Engineer: Start with the two chains. The target is the Doc toxin, a bacterial protein known as death on curing, and its sequence is MTVEPRFISWDDALVIHEDSLLNYGGRIGLPHPGHLESALDAPRNLYLYECHEDDDRPAIALLAAAYWVHLALAHAFADGNKRVGFSSAVLFLYTNGYELEIDPDEAYDLGIAVAEREIDRGRLAKRLEPSLTALED
The binder is a nanobody, numbered straight along the chain rather than by an antibody scheme, and it starts as QVQLVESGGGLVQAGGSLRLSCAASGFIFIIARLAWYRQAPGKEREWVAAIDFLGGSTKYADSVKGRFTISRDNAKNTVYLQMNSLKPEDTAVYYCYVRFLGRYWGQGTQVTVSA

Predicted structure:
């Protein structure tokens, strides 16, 4: 990647989680804050030490998938972990100049597959990549 | 399924004000980009104002800068367009627009500004 991506912050994740509870219900709480820290660190570490993608599009898709998978599976929050993972991935893409264009029913099915460990980060990234559109402006 | 319902349009005299609302459902509002577009009779639909996700920055078309204000209420899943100092040239159907996993349009609300 030619420019360092803008990463999802702790506060971004909390705002997304609070919104998820307001709109979709669930138990309040962050019983495992260390899990949240680790999940948010994983895409940063992937970018810094493990990602060898030269092209921006495959690299950004891999980092978005890392947010989705790691947050959905971290069990940091009492409820809403799947939605936090998905929403953080979408927010990450938008912040970095990409839009995800995907059928909402397919996005829901992917979220279930992530939660059940039927799709990993690498395979998710390969599914997301063709659905990315560079934002104008 | 995404739903966008505009309200607040109507007839107003030049120099007046209107506030448009767009109530949104069926998507994760706080991570969506929202905008208002308008279409005058016989013209192409044109961008008016946009607001980024969360509570983000705003952008305006030059023709409305300083007169119009876009805002969002994330708790109510609603986006607003405050229109002040209205001119006859602002007469159009105003559309709420959302980008979230795709592109979605509201049905539109008529704004008519009389001299």
């Amino acid at each position: 990647m030619t420019v360092e991506p803008r990463f999802i912050s702790w506060d971004d994740a909390l705002v997304i989680h609070e919104d998820s509870l307001l709109n979709y219900g669930g138990r309040i709480g962050l019983p495992h804050p260390g899990h949240l820290e680790s999940a948010l660190d994983a895409p940063r570490n992937l970018y810094l030490y493990e990602c060898h993608e030269d092209d921006d599009r495959p690299a950004i898709a891999l980092l978005a998938a890392a947010y989705w998978v790691h947050l959905a599976l971290a069990h940091a929050f009492a409820d809403g972990n799947k939605r936090v993972g998905f929403s953080s991935a979408v927010l990450f893409l938008y912040t970095n100049g990409y839009e995800l264009e995907i059928d909402p029913d397919e996005a829901y099915d992917l979220g279930i597959a992530v939660a059940e460990r039927e799709i990993d980060r690498g395979r998710l990234a390969k599914r997301l990549e063709p659905s990315l559109t560079a934002l104008e402006d | 399924q995404v739903q966008l319902v505009e309200s607040g349009g109507g007839l107003v005299q030049a120099g007046g004000s209107l506030r448009l609302s767009c109530a949104a459902s069926g998507f994760i509002f706080i991570i969506a980009r929202l905008a208002w577009y308008r279409q005058a009779p016989g013209k192409e639909r044109e961008w008016v104002a946009a607001i980024d996700f969360l509570g983000g920055s705003t952008k305006y078309a030059d023709s409305v800068k300083g007169r119009f204000t876009i805002s969002r209420d994330n708790a109510k899943n609603t986006v607003y367009l405050q229109m002040n100092s209205l001119k006859p040239e602002d007469t159009a159907v105003y559309y709420c627009y959302v980008r979230f996993l795709g592109r979605y349009w509201g049905q539109g609300t008529q704004v008519t500004v009389s001299a």
Where does it sit, and how far can we trust what we say about it?

Analyst: Every structure and outcome here is computed: the labels come from predicted interface scores, and no affinity has been measured. In the model, the nanobody covers a largely greasy patch on the target's helices, including Ile16, Phe86, Val90 and Leu91, and reaches a neighboring strand at Glu99 and Leu100. In its first loop, CDR1, Ile28 rests against the target's Arg83 and Phe86, Ile30 against Ile16 and Asp19, and Ile31 against Ser87 and Val90. In CDR2, Phe53 covers Leu91, Tyr94 and Thr95, beside Leu54 on Leu91. In CDR3, Arg99 forms a salt bridge with Glu99 and a backbone hydrogen bond to Tyr94, Phe100 meets Phe86, and Leu101 fits among Phe86, Leu100, Ile102 and Pro104. Framework Asn77 hydrogen-bonds to Asn23.

Engineer: The first design makes four substitutions together: I28V and I30L in CDR1, F53Y and L54E in CDR2. What happens?

Analyst: Predicted affinity decreases sharply, so the baseline stays as it is. The model no longer settles on a reliable placement, which leaves no new contacts to compare. All four positions touch the target in the baseline. L54E stands out, since it puts a charge where leucine met the target's Leu91, but the four changes can't be separated.

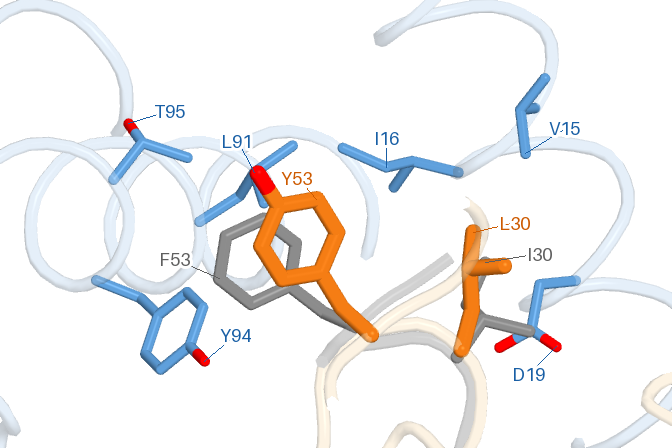
Close-up of F53Y and I30L near the target's Ile16, Asp19, Leu91 and Tyr94, with the old side chains in gray, the new ones in orange and the target's residues in blue. Dashes in these pictures mark polar contacts in a single prediction; the text counts only contacts that most of the models share.

Engineer: Next, also from the starting design: R33E in CDR1, L54M in CDR2, and R99T and G102D in CDR3.

Analyst: Again predicted affinity decreases by a large margin, and the baseline holds. No dependable pose emerges. Before the change, Arg99 pairs with the target's Glu99, while Arg33 only grazes Leu135 and Gly102 lies at the edge of Glu99 and Leu100. The set removes one positive charge and adds two negative ones near an acidic residue, so repulsion is a likely contributor, though no single substitution can be blamed.

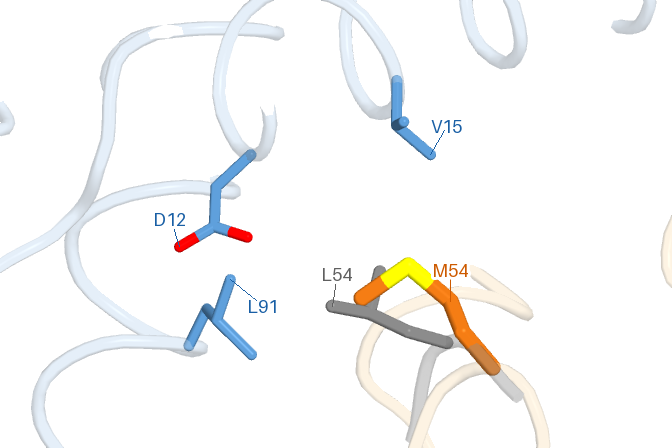
Close-up of L54M, laid onto the earlier design's pose, near the target's Asp12, Val15 and Leu91.

Engineer: Now a single substitution in CDR3: L101Q. Leucine sits among Phe86, Leu100, Ile102 and Pro104 of the target. Does glutamine hold that place?

Analyst: It doesn't appear to: predicted affinity decreases sharply, and the baseline is unchanged. The modelled complex loses its defined arrangement. Here the effect belongs to one residue. The probable reason is polarity, as glutamine's amide is poorly suited to a pocket lined mostly by greasy side chains.

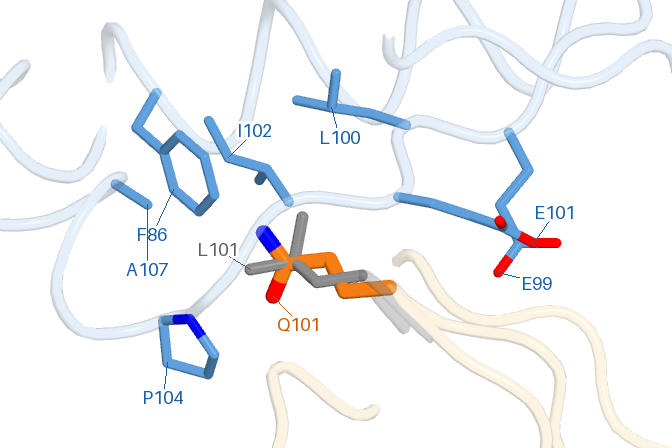
Close-up of L101Q near the target's Phe86, Leu100, Ile102 and Pro104.

Engineer: Then I31M in CDR1, where isoleucine lies on Ser87 and Val90 of the target.

Analyst: Predicted affinity decreases, though less drastically than with L101Q. The baseline keeps Ile31. Methionine is also greasy, so lost hydrophobicity is not an obvious answer; its longer, more flexible side chain may simply fit less well. With no trustworthy pose for the variant, the contacts can't settle it.

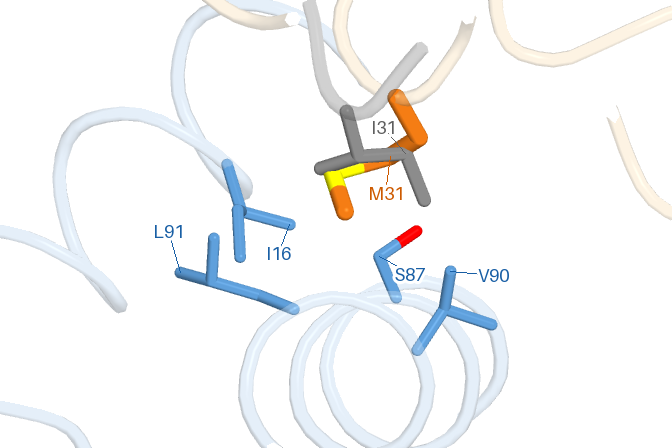
Close-up of I31M near the target's Ile16, Ser87, Val90 and Leu91.

Engineer: The next design combines I30V in CDR1, F53W and L54A in CDR2, and F100W in CDR3.

Analyst: Predicted affinity increases, and all four substitutions enter the baseline. Val30 keeps its contact with the target's Asp19 but gives up Ile16. Trp53 stays on Leu91 and reaches Asp12, while losing Tyr94 and Thr95. Ala54 only skims Val15, and Trp100 remains against Phe86. Among unchanged residues, Ile31 now meets Ile16 and Arg33 meets Tyr94. The larger aromatic rings may help, but the gain belongs to the set, not to any one member.

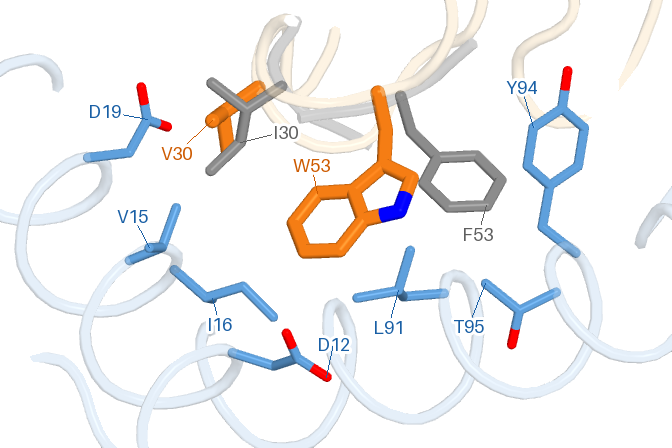
Close-up of F53W and I30V near the target's Asp12, Ile16, Asp19 and Leu91.

Engineer: On that new baseline, I28T swaps a greasy CDR1 residue for a small polar one. Isoleucine had been lying against Arg83 and Phe86.

Analyst: Predicted affinity increases again, and Thr28 is carried forward. Threonine leaves those two residues and turns to the target's Ser87, which it both touches and hydrogen-bonds. A polar partner for a polar serine is a reasonable explanation. Other contacts shift too: Val30 gains Val15, Trp53 gains Thr95 but gives up Asp12, and Leu101 forms a backbone-to-backbone hydrogen bond with Ile102.

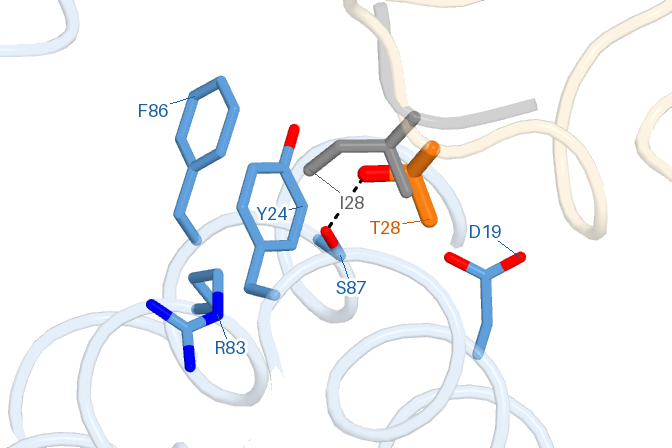
Close-up of I28T near the target's Arg83, Phe86 and Ser87.

Engineer: From there, four at once: I31L and R33V in CDR1, D52F in CDR2, R99K in CDR3.

Analyst: Predicted affinity decreases sharply, so none is kept. In the baseline, Ile31 covers Ile16, Ser87, Val90 and Leu91, Arg33 and Arg99 both pair with the target's Glu99, and Asp52 hydrogen-bonds to Tyr94. The variant has no dependable placement. R33V and D52F each remove a charged side chain that has a polar partner, which plausibly hurts, but the design can't divide the loss among its four changes.

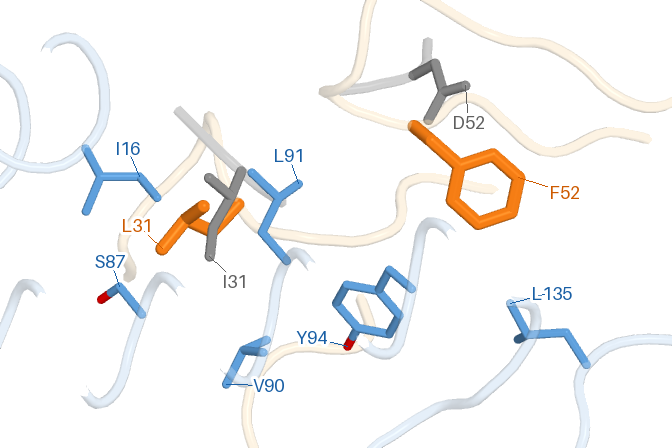
Close-up of I31L and D52F near the target's Ile16, Val90, Leu91 and Tyr94.

Engineer: W53F restores the original CDR2 phenylalanine in the current baseline. Is tryptophan needed there?

Analyst: The model favors it: predicted affinity decreases with phenylalanine, and Trp53 stays. The listed partners don't change, as both side chains cover the target's Leu91, Tyr94 and Thr95. The contacts therefore don't explain the drop directly; tryptophan's larger aromatic surface is a possible reason.

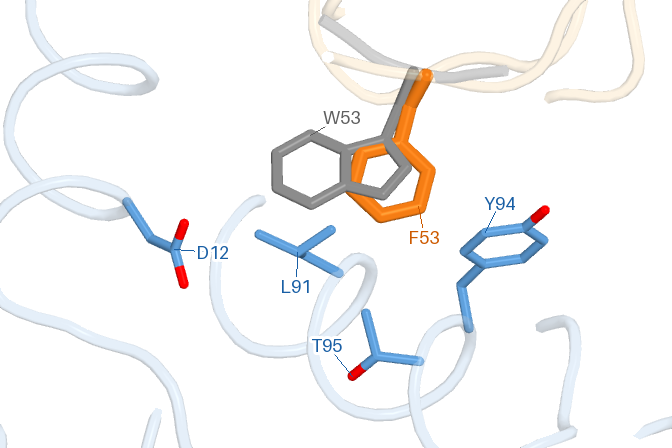
Close-up of W53F near the target's Asp12, Leu91, Tyr94 and Thr95.

Engineer: What about T28V in CDR1? Valine has nearly threonine's shape, without the hydroxyl.

Analyst: Predicted affinity decreases, and the baseline retains Thr28. The hydrogen bond to the target's Ser87 disappears, leaving valine just brushing Asp19 and Ser87. Trp53 also shifts, regaining Asp12 but losing Thr95. Because the two side chains are so alike in size, the missing hydroxyl is the likeliest cause.

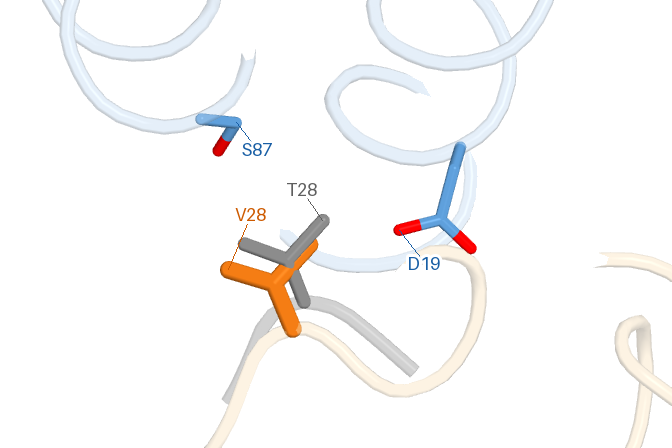
Close-up of T28V near the target's Asp19 and Ser87.

Engineer: W53R places a positive charge in CDR2, with the target's Asp12 nearby.

Analyst: Arginine does find that aspartate, forming a salt bridge, yet predicted affinity decreases and the baseline keeps Trp53. The new side chain still lies on Leu91 but loses Tyr94 and Thr95. The gained charge pair apparently doesn't repay the lost aromatic coverage.

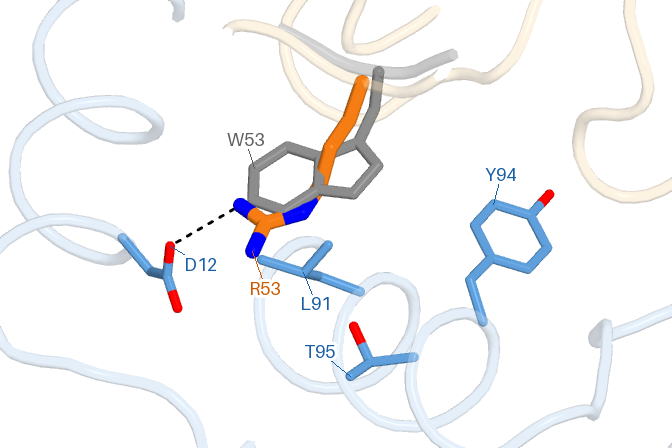
Close-up of W53R near the target's Asp12, Leu91, Tyr94 and Thr95.

Engineer: Next is D52Y, also in CDR2. Aspartate touches the target's Tyr94 and hydrogen-bonds to it.

Analyst: Predicted affinity decreases by a wide margin, and Asp52 remains. Tyrosine makes no lasting contact with the target, so both links to Tyr94 go. A new backbone-to-backbone hydrogen bond between Leu101 and Leu100 doesn't make up for it. The bulky ring probably can't take the place of the small, charged side chain.

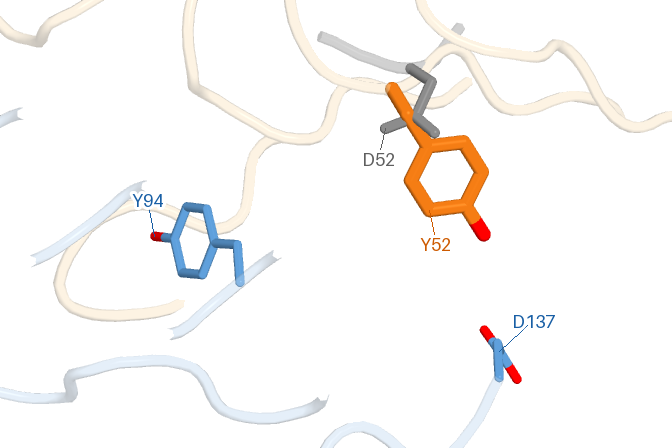
Close-up of D52Y near the target's Tyr94 and Asp137.

Engineer: G102K adds a long, positive side chain in CDR3, where glycine only skims Glu99 and Leu100.

Analyst: Predicted affinity is essentially unchanged, so the substitution isn't carried forward. Lys102 forms a salt bridge with the target's Asp103 and rests on Pro104, and Arg99 adds a salt bridge with Glu101. Those look like gains, but the prediction gives them no net credit. Charge pairs at an exposed edge often pay back little, because water must be stripped from both partners.

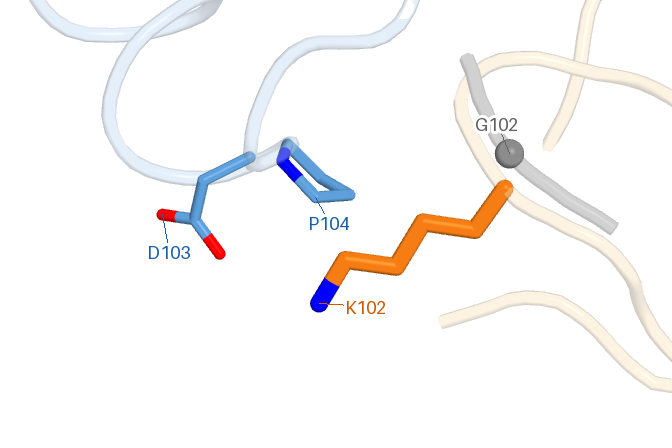
Close-up of G102K near the target's Asp103 and Pro104.

Engineer: Another combination: T28G in CDR1, D52T in CDR2, and L101F and Y104F in CDR3.

Analyst: Predicted affinity decreases sharply, and the baseline is retained. Gly28 loses Ser87 and merely grazes Asp19. Thr52 has no steady contact, so the link to Tyr94 is gone, and Trp53 leaves Tyr94 as well. Phe101 still covers Phe86, Leu100 and Ile102 but lacks the backbone hydrogen bond to Ile102. Tyr104 had only a marginal touch on Pro104, and Phe104 has none. Lost polar contacts at 28 and 52 fit the result, though the shares remain unknown.

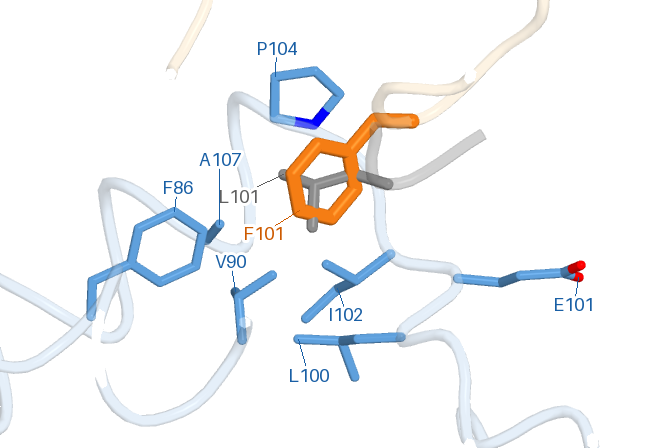
Close-up of L101F near the target's Phe86, Leu100, Ile102 and Pro104.

Engineer: And R33K in CDR1, with W53F and G55I in CDR2 and G102I in CDR3?

Analyst: A large decrease in predicted affinity, with no credible pose, so nothing changes in the baseline. W53F is already unfavorable alone, but its drop is smaller than this one. R33K keeps the positive charge facing the target's Glu99, while G55I and G102I put bulky side chains where glycines make little or no contact. Which of these adds most can't be told.

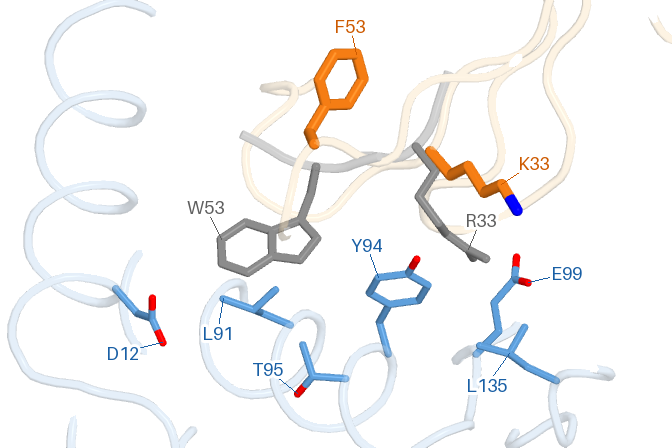
Close-up of W53F and R33K, laid onto the earlier design's pose, near the target's Leu91, Tyr94, Thr95 and Glu99.

Engineer: R33Y tests that CDR1 arginine alone. It currently touches Tyr94 and pairs with Glu99.

Analyst: Predicted affinity decreases sharply, and Arg33 stays. Tyrosine keeps no steady contact with the target. The disturbance spreads: Thr28 loses Ser87 entirely and Asp52 no longer packs against Tyr94, although Trp53 regains Asp12. The simplest reading is that a neutral side chain can't replace arginine's charge pairing with Glu99.

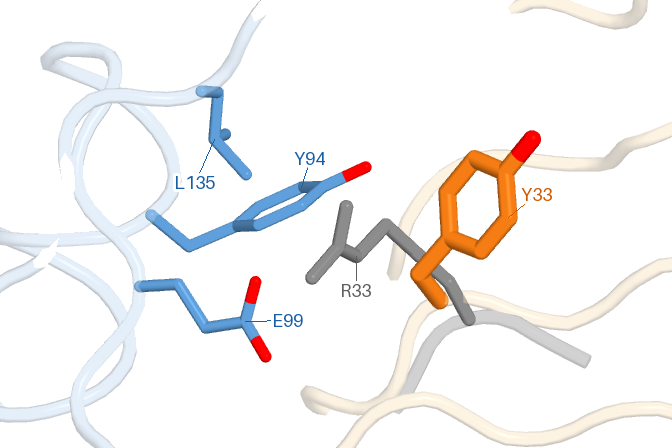
Close-up of R33Y near the target's Tyr94, Glu99 and Leu135.

Engineer: I31E puts a negative charge in CDR1, where isoleucine covers Ile16, Ser87, Val90 and Leu91.

Analyst: Predicted affinity decreases sharply, a heavier loss than I31M gives in the earlier baseline. The model finds no convincing pose, and Ile31 is kept. Burying a charge against the target's greasy side chains is costly, which likely accounts for it.

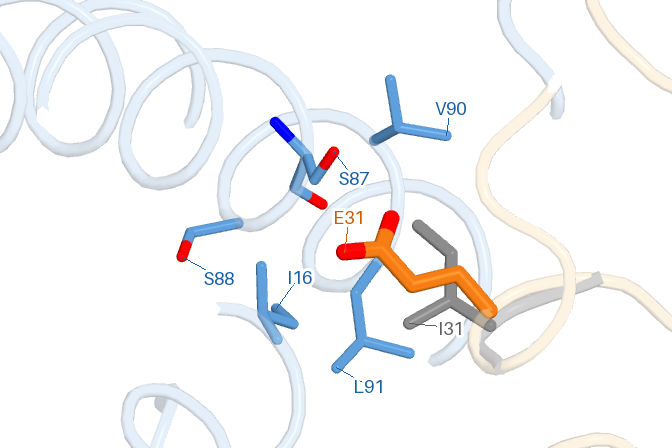
Close-up of I31E, laid onto the earlier design's pose, near the target's Ile16, Ser87, Val90 and Leu91.

Engineer: L101M is a gentler change in CDR3 than glutamine was. Does it pass?

Analyst: Predicted affinity decreases, though not as severely as with L101Q, and Leu101 remains. Methionine keeps Phe86 and Ile102 and picks up Ala107, but loses Leu100 and the backbone hydrogen bond to Ile102. A greasy side chain seems necessary here without being sufficient.

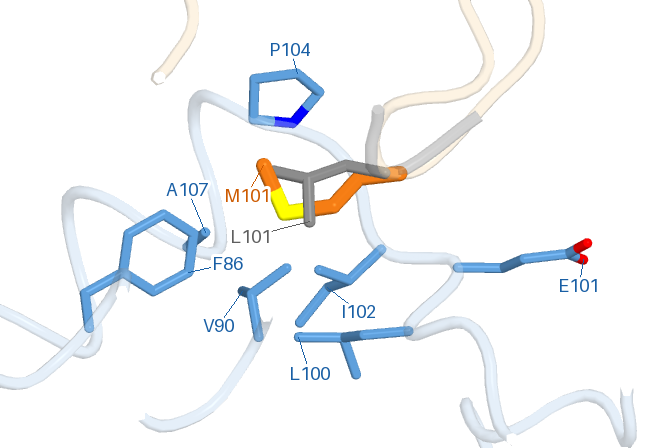
Close-up of L101M near the target's Phe86, Leu100, Ile102 and Ala107.

Engineer: F29N is in CDR1, at a phenylalanine that only grazes the target's Asp19.

Analyst: Predicted affinity nonetheless decreases sharply, with no usable pose, and the baseline keeps Phe29. So slight a contact doesn't explain so large a loss. Perhaps the greasy ring helps hold the loop in shape, but the contacts can't show that.

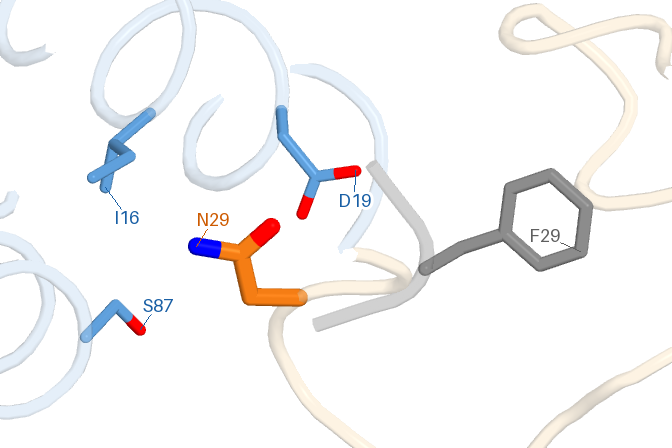
Close-up of F29N, laid onto the earlier design's pose, near the target's Ile16, Asp19 and Ser87.

Engineer: Which design stands as the overall best, and what does it carry?

Analyst: It is the baseline reached with I28T, which also holds I30V, F53W, L54A and F100W. Its predicted affinity is far higher than the starting design's, and its modelled interface is confident. The sequence is QVQLVESGGGLVQAGGSLRLSCAASGFTFVIARLAWYRQAPGKEREWVAAIDWAGGSTKYADSVKGRFTISRDNAKNTVYLQMNSLKPEDTAVYYCYVRWLGRYWGQGTQVTVSA

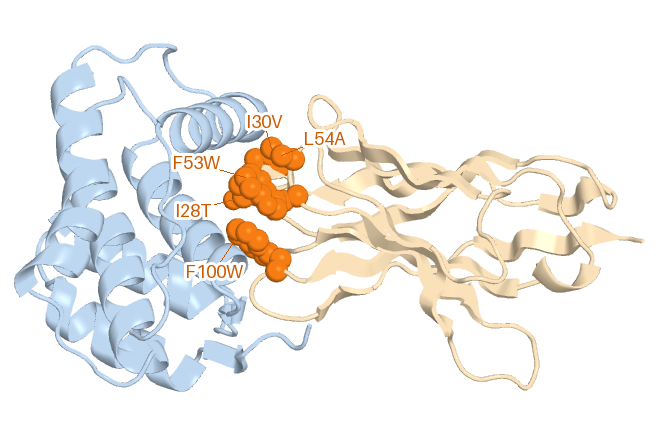
The whole final complex, with the target in pale blue, the binder in pale orange and the side chains that differ from the start as orange spheres.

Engineer: So what does this target want from a binder?

Analyst: The predictions favor greasy side chains of the right shape over the helical patch. Isoleucine at 31 and leucine at 101 do best there: methionine is worse at either position, and a charge at 31 or an amide at 101 is much worse. At 53, tryptophan is favored over phenylalanine and arginine, beside the target's Leu91, Tyr94 and Thr95.

Around that core, polar partners matter. Threonine at 28 suits Ser87 better than isoleucine or valine. Arginine at 33 answers Glu99, and aspartate at 52 answers Tyr94; tyrosine fails badly in the predictions at both. Arg99 also pairs with Glu99, but its replacements come only in groups, so its own weight is unproven. The same doubt covers the gains from Val30, Ala54 and Trp100.

What to avoid, then, is charge or polarity against the greasy patch, and the loss of polar partners at 28, 33 and 52. Phe29 is best left alone even though it hardly meets the target. An extra salt bridge is no guarantee of gain: lysine at 102 leaves predicted affinity level, and arginine at 53 lowers it.